Mutating a nanobody against a Nocardia BetI-type repressor protein

The target was a BetI-type transcriptional repressor C-terminal domain-containing protein from Nocardia: MLNLGAFGGGAALRDREYSALYARQAALLRRGQDHGQLRADLDPQLLAVTYQGMVDSMLDYLDTNPDVDPLTYADHVADVLLAGITPPGKR

The starting binder was this nanobody (VHH): QVQLQESGGGLVQPGGSLRLSCAASGSALIILLMGWYRQAPGKQRELVAAIITKKNTNYADSVKGRFTISRDNAKNTVYLQMNSLKPEDTAVYYCTAITLSTMEEYWGQGTQVTVSS

At the starting site, the binder's CDR3 loop lay against helical target residues including Leu28, Arg31 and Tyr51. CDR1 touched the helix carrying target Ala74, Asp75 and Ala78, while CDR2 met the target loops at Gln37 and Lys90. Numbering is sequential along each chain and follows no antibody scheme. All structures and binding outcomes here were computed, and none was measured.

The first variant carried A50I+I98T and was predicted to underperform the starting design. Binder Ala50 in CDR2 had made a backbone hydrogen bond to target Gln37, and Ile98 in CDR3 had rested against target Leu28. The variant could not be placed reliably. Added bulk at 50 or lost hydrophobic surface at 98 could have been responsible, so neither can be blamed alone. The start remained the working design.

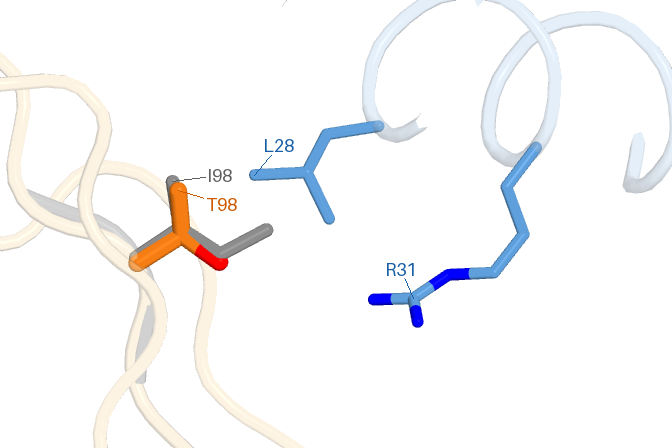
I98T overlaid on the earlier pose near target Leu28 and Arg31, with the old side chain gray, the new one orange and target residues blue. These views use one predicted model apiece and draw its polar contacts as dashes; the text counts only contacts that most of the models share.

N58M, in CDR2, came out about equivalent to the working design in predicted binding. Asn58 had touched target His35 and Gln37, and methionine kept only Gln37. The binder shifted, gaining contacts with target Pro70, Leu82 and Gln52 while losing others, including the bond from its Ala50 to Gln37. These changes may have cancelled out, and the mutation was not kept.

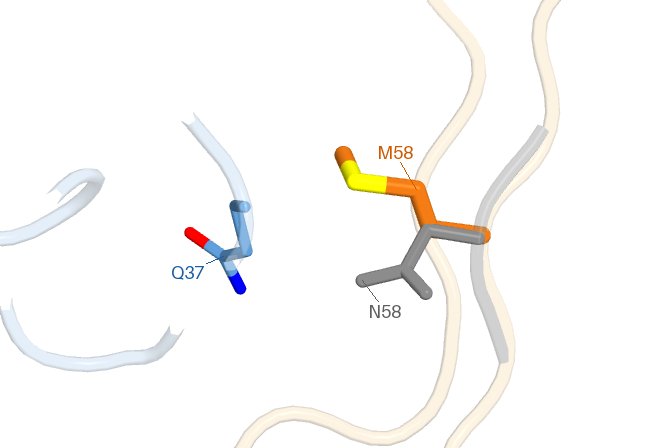
N58M beside target Gln37, with the old binder overlaid on the new pose.

Once N56Y was made in CDR2, the binder was expected to grip about as tightly as the working design. Asn56 had hydrogen bonded to the side chain and backbone of target Gln37 and leaned on Lys90. In a shifted pose, tyrosine instead lay against target Ala78, Asp79 and Leu82 and hydrogen bonded to Asp79, which also formed a salt bridge with binder Lys55. One polar network apparently substituted for another, and Asn56 stayed.

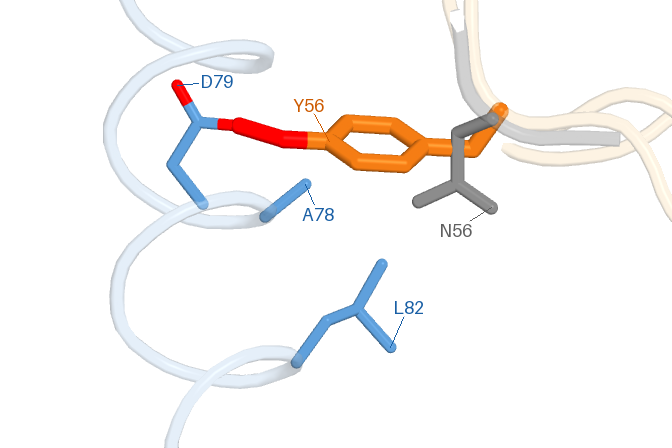
N56Y with target Ala78, Asp79 and Leu82, the old binder overlaid on the new pose.

The binder was next modified through E105D in CDR3, and its predicted affinity fell. Glu105 had formed a salt bridge with target Arg31 while lying against Leu28. Aspartate keeps the charge but is one methylene shorter, so reach probably mattered, although there was no dependable pose to confirm it. The mutation was dropped.

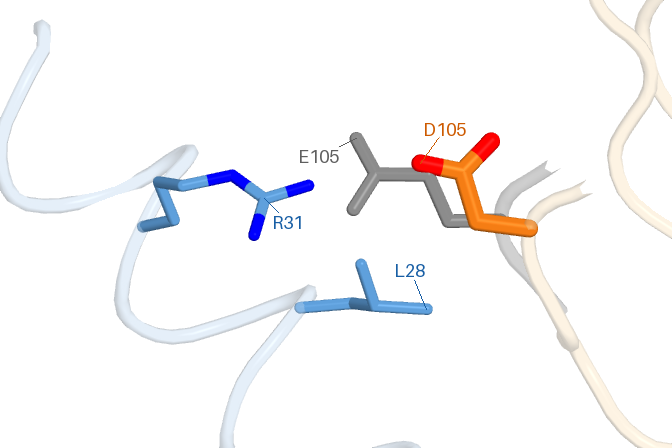
E105D with target Leu28 and Arg31.

With E105I, the modelled complex seemed more loosely bound than the working design. Isoleucine could in principle suit target Leu28, but it cannot pair with Arg31, and the binder's placement became uncertain. Together with the aspartate result, this suggested that the position needed both charge and length. Glu105 was retained.

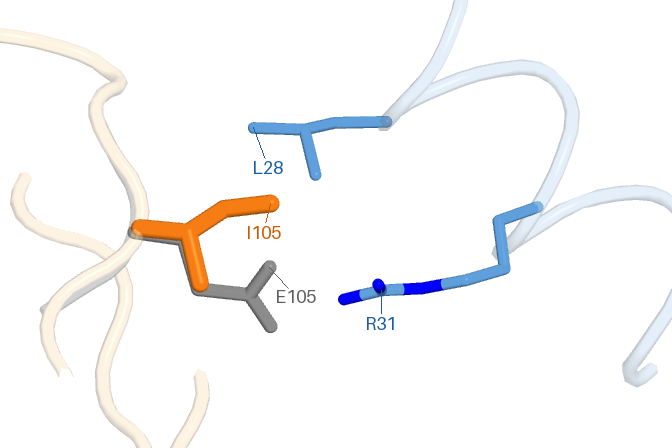
E105I overlaid on the earlier pose beside target Leu28 and Arg31.

With L100I included in CDR3, the binder was predicted to outbind the working design. Leu100 had nestled against target Tyr51 and Ala78. Isoleucine kept the backbone hydrogen bond to Tyr51, while its side chain met target Ala78, Leu81 and Leu82. The two residues are the same size, so branching nearer the backbone probably fitted this hydrophobic face better. This variant became the working design.

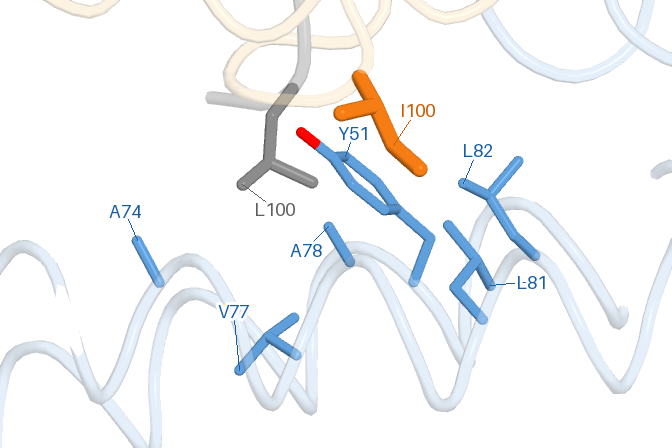
L100I among target Tyr51, Ala78, Leu81 and Leu82.

I30H, in CDR1, gave better predicted binding than that new working design, in which Ile30 touched only target Ala74. Histidine spanned Ala74, Asp75 and Ala78 and hydrogen bonded to Asp75. Its ring can cover small alanines while offering a donor to a carboxylate, which plausibly explains the gain. Elsewhere, binder Leu32 picked up target Ile85 and binder Ile52 picked up Thr86. I30H was carried forward alongside L100I.

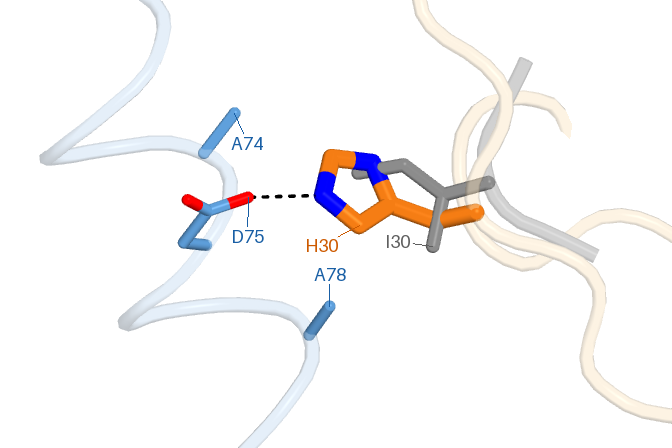
I30H with target Ala74, Asp75 and Ala78.

Once S101L+T102P was introduced in CDR3, the binder was expected to grip more tightly than the working design. Ser101 and Thr102 had both made backbone hydrogen bonds to target Tyr51. Those were lost, but Leu101 settled against target Tyr51, Ala74 and Val77, while Pro102 only grazed Tyr51. Leucine may have buried more nonpolar surface and proline may have stiffened the loop, though their contributions were not separated. Both joined the working design.

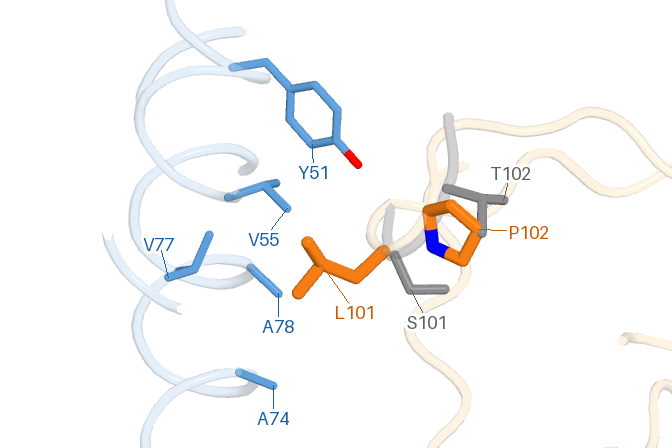
S101L+T102P with target Tyr51, Val55, Ala74, Val77 and Ala78.

CDR3 was then altered through M103L, and computed affinity held steady. Like methionine, leucine contacted target Gln25, Leu29 and Tyr51 and made the backbone hydrogen bond to Tyr51. Binder Ile100 and Leu101 gained some packing, while Ile98 lost its contact with target Leu28. An aliphatic residue of similar size seemed to do the same job, and the working design kept Met103.

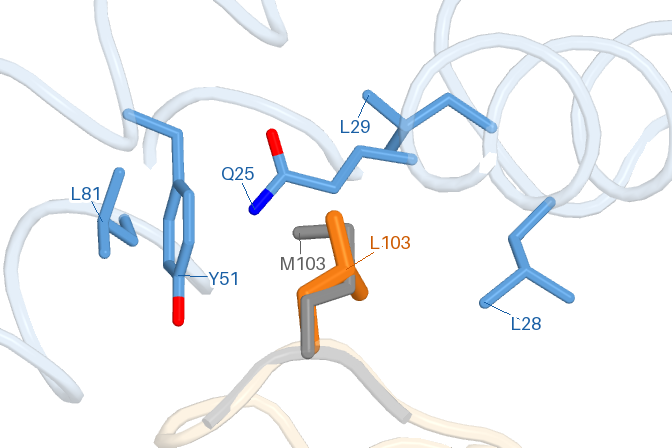
M103L with target Gln25, Leu28, Leu29, Tyr51 and Leu81.

With N56R, the predicted complex seemed far more loosely bound than the working design. No trustworthy pose replaced the one in which binder Asn56 bonded to target Gln37. Arginine is much longer and would bring a positive charge near target Lys90 and Arg91, so crowding and repulsion were both plausible causes. It was discarded.

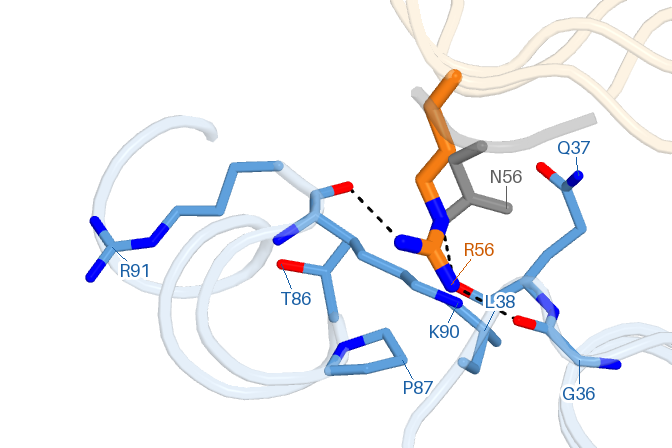
N56R near target Gln37, Thr86, Lys90 and Arg91.

Carrying T53W in CDR2, the binder was predicted to fall far short of the working design. Thr53 had hydrogen bonded to the backbone of target Lys90, whereas tryptophan lay on target Leu82 and Ala83. CDR1 gained some packing, but binder Ala50 and Asn56 lost their backbone bonds to Gln37, and binder Lys55 came off Lys90. The large ring seemed to cost CDR2 polar anchoring that the new packing could not repay, and Thr53 stayed.

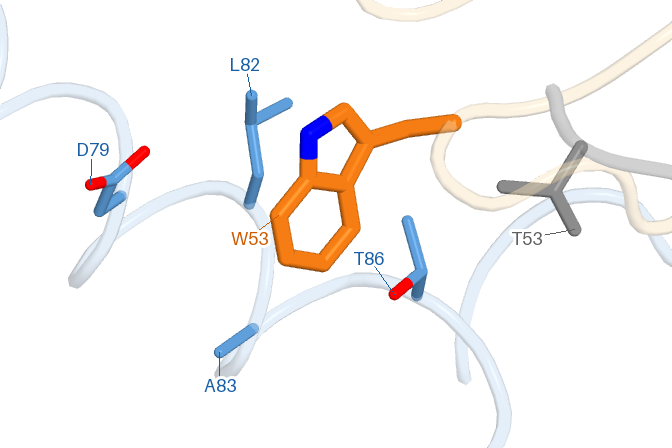
T53W with target Asp79, Leu82, Ala83 and Thr86, the old binder overlaid on the new pose.

M103Y came out far worse than the working design in predicted binding. Binder Met103 had fitted among target Gln25, Leu29 and Tyr51, and the tyrosine variant had no reliable placement. Since leucine had been tolerated, a rigid ring with a polar tip was probably too much for this space. The mutation was rejected.

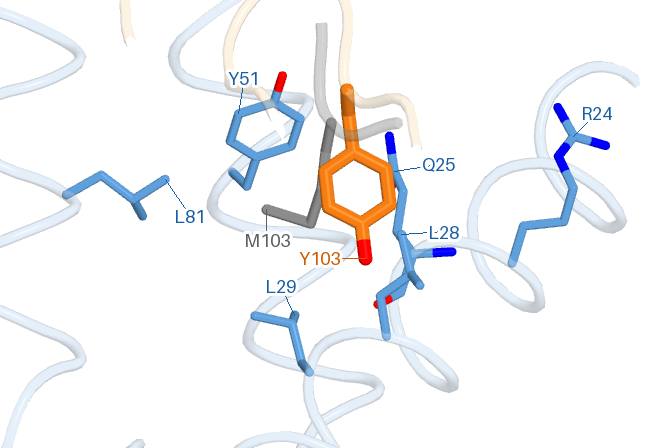
M103Y overlaid on the earlier pose near target Gln25, Leu28, Leu29 and Tyr51.

Once A50W+N56Q was made, the binder was expected to grip far more loosely than the working design. Both original CDR2 residues had hydrogen bonded to target Gln37, and the variant's pose was unresolved. Tryptophan adds considerable bulk and glutamine moves the amide outward, so either could have disturbed that close fit. Neither was kept.

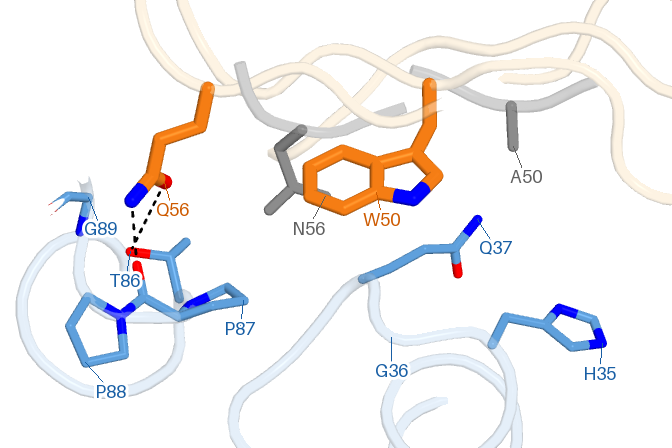
A50W+N56Q near target His35, Gly36, Gln37, Thr86 and Pro87.

The binder was modified through L32M+I52L, and its predicted affinity stayed about level. In CDR1, position 32 traded target Ile85 for Leu82. In CDR2, Ile52 had sat against target Gln37 and Thr86, whereas leucine only brushed them and Leu38. Binder Ile100 and Leu101 gained contacts on the target helix, perhaps offsetting that loss. The working design was unchanged.

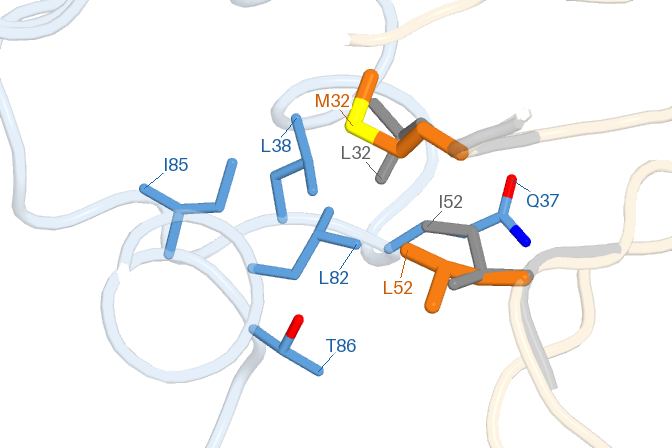
L32M+I52L with target Gln37, Leu38, Leu82, Ile85 and Thr86.

With L101W in CDR3, the modelled complex seemed more loosely bound than the working design. Tryptophan kept leucine's contacts with target Tyr51, Ala74 and Val77 and added Val55 and Ala78. However, binder Ile100 exchanged Ala78 for Leu82, and binder Leu32 and Ile52 lost target Ile85 and Thr86, respectively. The bigger ring may have gained its own contacts at the expense of the wider fit, and Leu101 was retained.

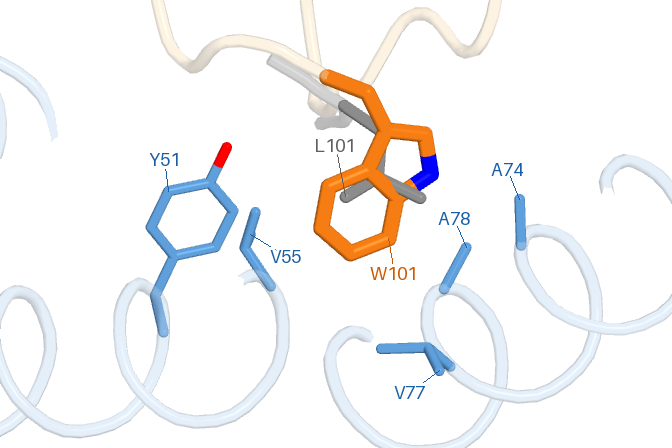
L101W with target Tyr51, Val55, Ala74, Val77 and Ala78.

With A50Y+T53Q included, the binder was predicted to underperform the working design by a wide margin. Binder Ala50 and Thr53 had tied CDR2 to target Gln37 and the Lys90 backbone. No credible pose emerged, so the contacts could not show which mutation did the damage. Both were left behind.

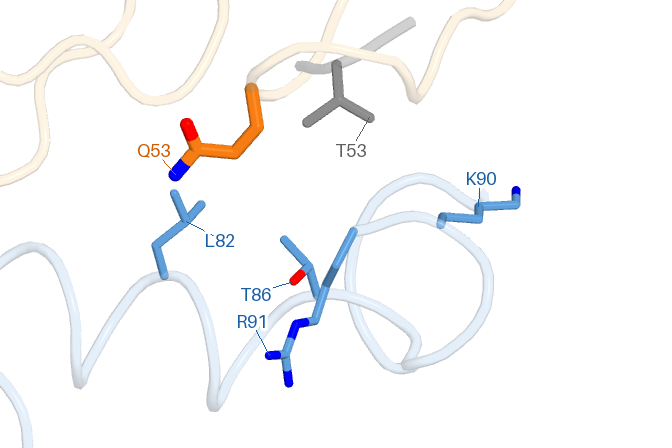
T53Q overlaid on the earlier pose near target Leu82, Thr86, Lys90 and Arg91.

E105V, set against the working design, gave far worse computed binding. Valine is short and uncharged, so it could not reproduce the salt bridge from binder Glu105 to target Arg31, and the variant could not be positioned with any certainty. This fitted the earlier inference that both reach and charge mattered. Glutamate stayed.

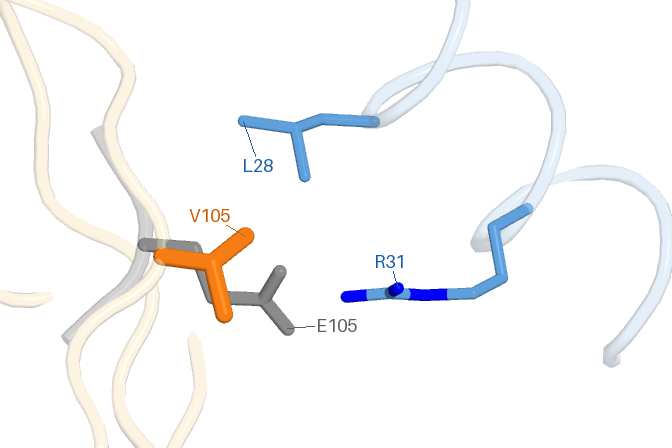
E105V overlaid on the earlier pose beside target Leu28 and Arg31.

Once N56G was made, the binder was expected to hold the target far more loosely than the working design did. Glycine lost the hydrogen bonds of Asn56 to target Gln37 and scarcely reached Lys90, and binder Ala50 lost its backbone bond to Gln37 too. New contacts, including a hydrogen bond from binder framework Tyr37 to target Arg31, apparently did not compensate. Unlike tyrosine, glycine had no side chain to anchor elsewhere, and it was not adopted.

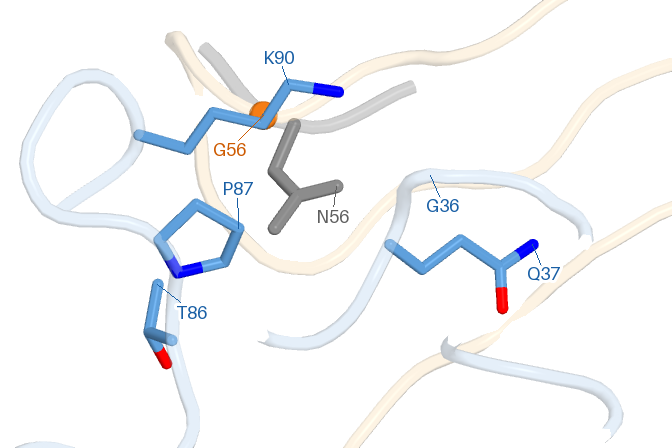
N56G with target Gly36, Gln37, Thr86, Pro87 and Lys90.

The best design overall carried I30H+L100I+S101L+T102P, had a confidently modelled interface and was predicted to bind far better than the start: QVQLQESGGGLVQPGGSLRLSCAASGSALHILLMGWYRQAPGKQRELVAAIITKKNTNYADSVKGRFTISRDNAKNTVYLQMNSLKPEDTAVYYCTAITILPMEEYWGQGTQVTVSS

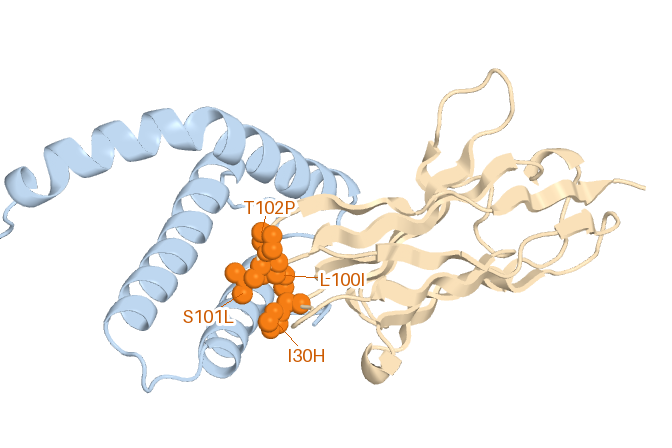
The whole final complex, with the target pale blue, the binder pale orange and side chains that differ from the start as orange spheres.

Taken together, the predictions favored medium-sized hydrophobic side chains where CDR3 met the target helices: binder Ile100 by target Ala78, Leu101 against target Tyr51, Ala74 and Val77 (introduced together with Pro102), and methionine or leucine at 103. Around that patch they favored specific polar partners, with binder His30 at target Asp75 and binder Glu105 at target Arg31. In CDR2 they favored keeping Ala50, Thr53 and Asn56, whose hydrogen bonds held the target loops at Gln37 and Lys90. Tyrosine at 56 only broke even, in a different pose.

The changes to avoid, by the same predictions, were tryptophan at binder 53 or 101, tyrosine at 103, arginine or glycine at 56, and shorter or uncharged residues at 105. Larger residues at 50 also looked risky, although each was tried alongside another mutation.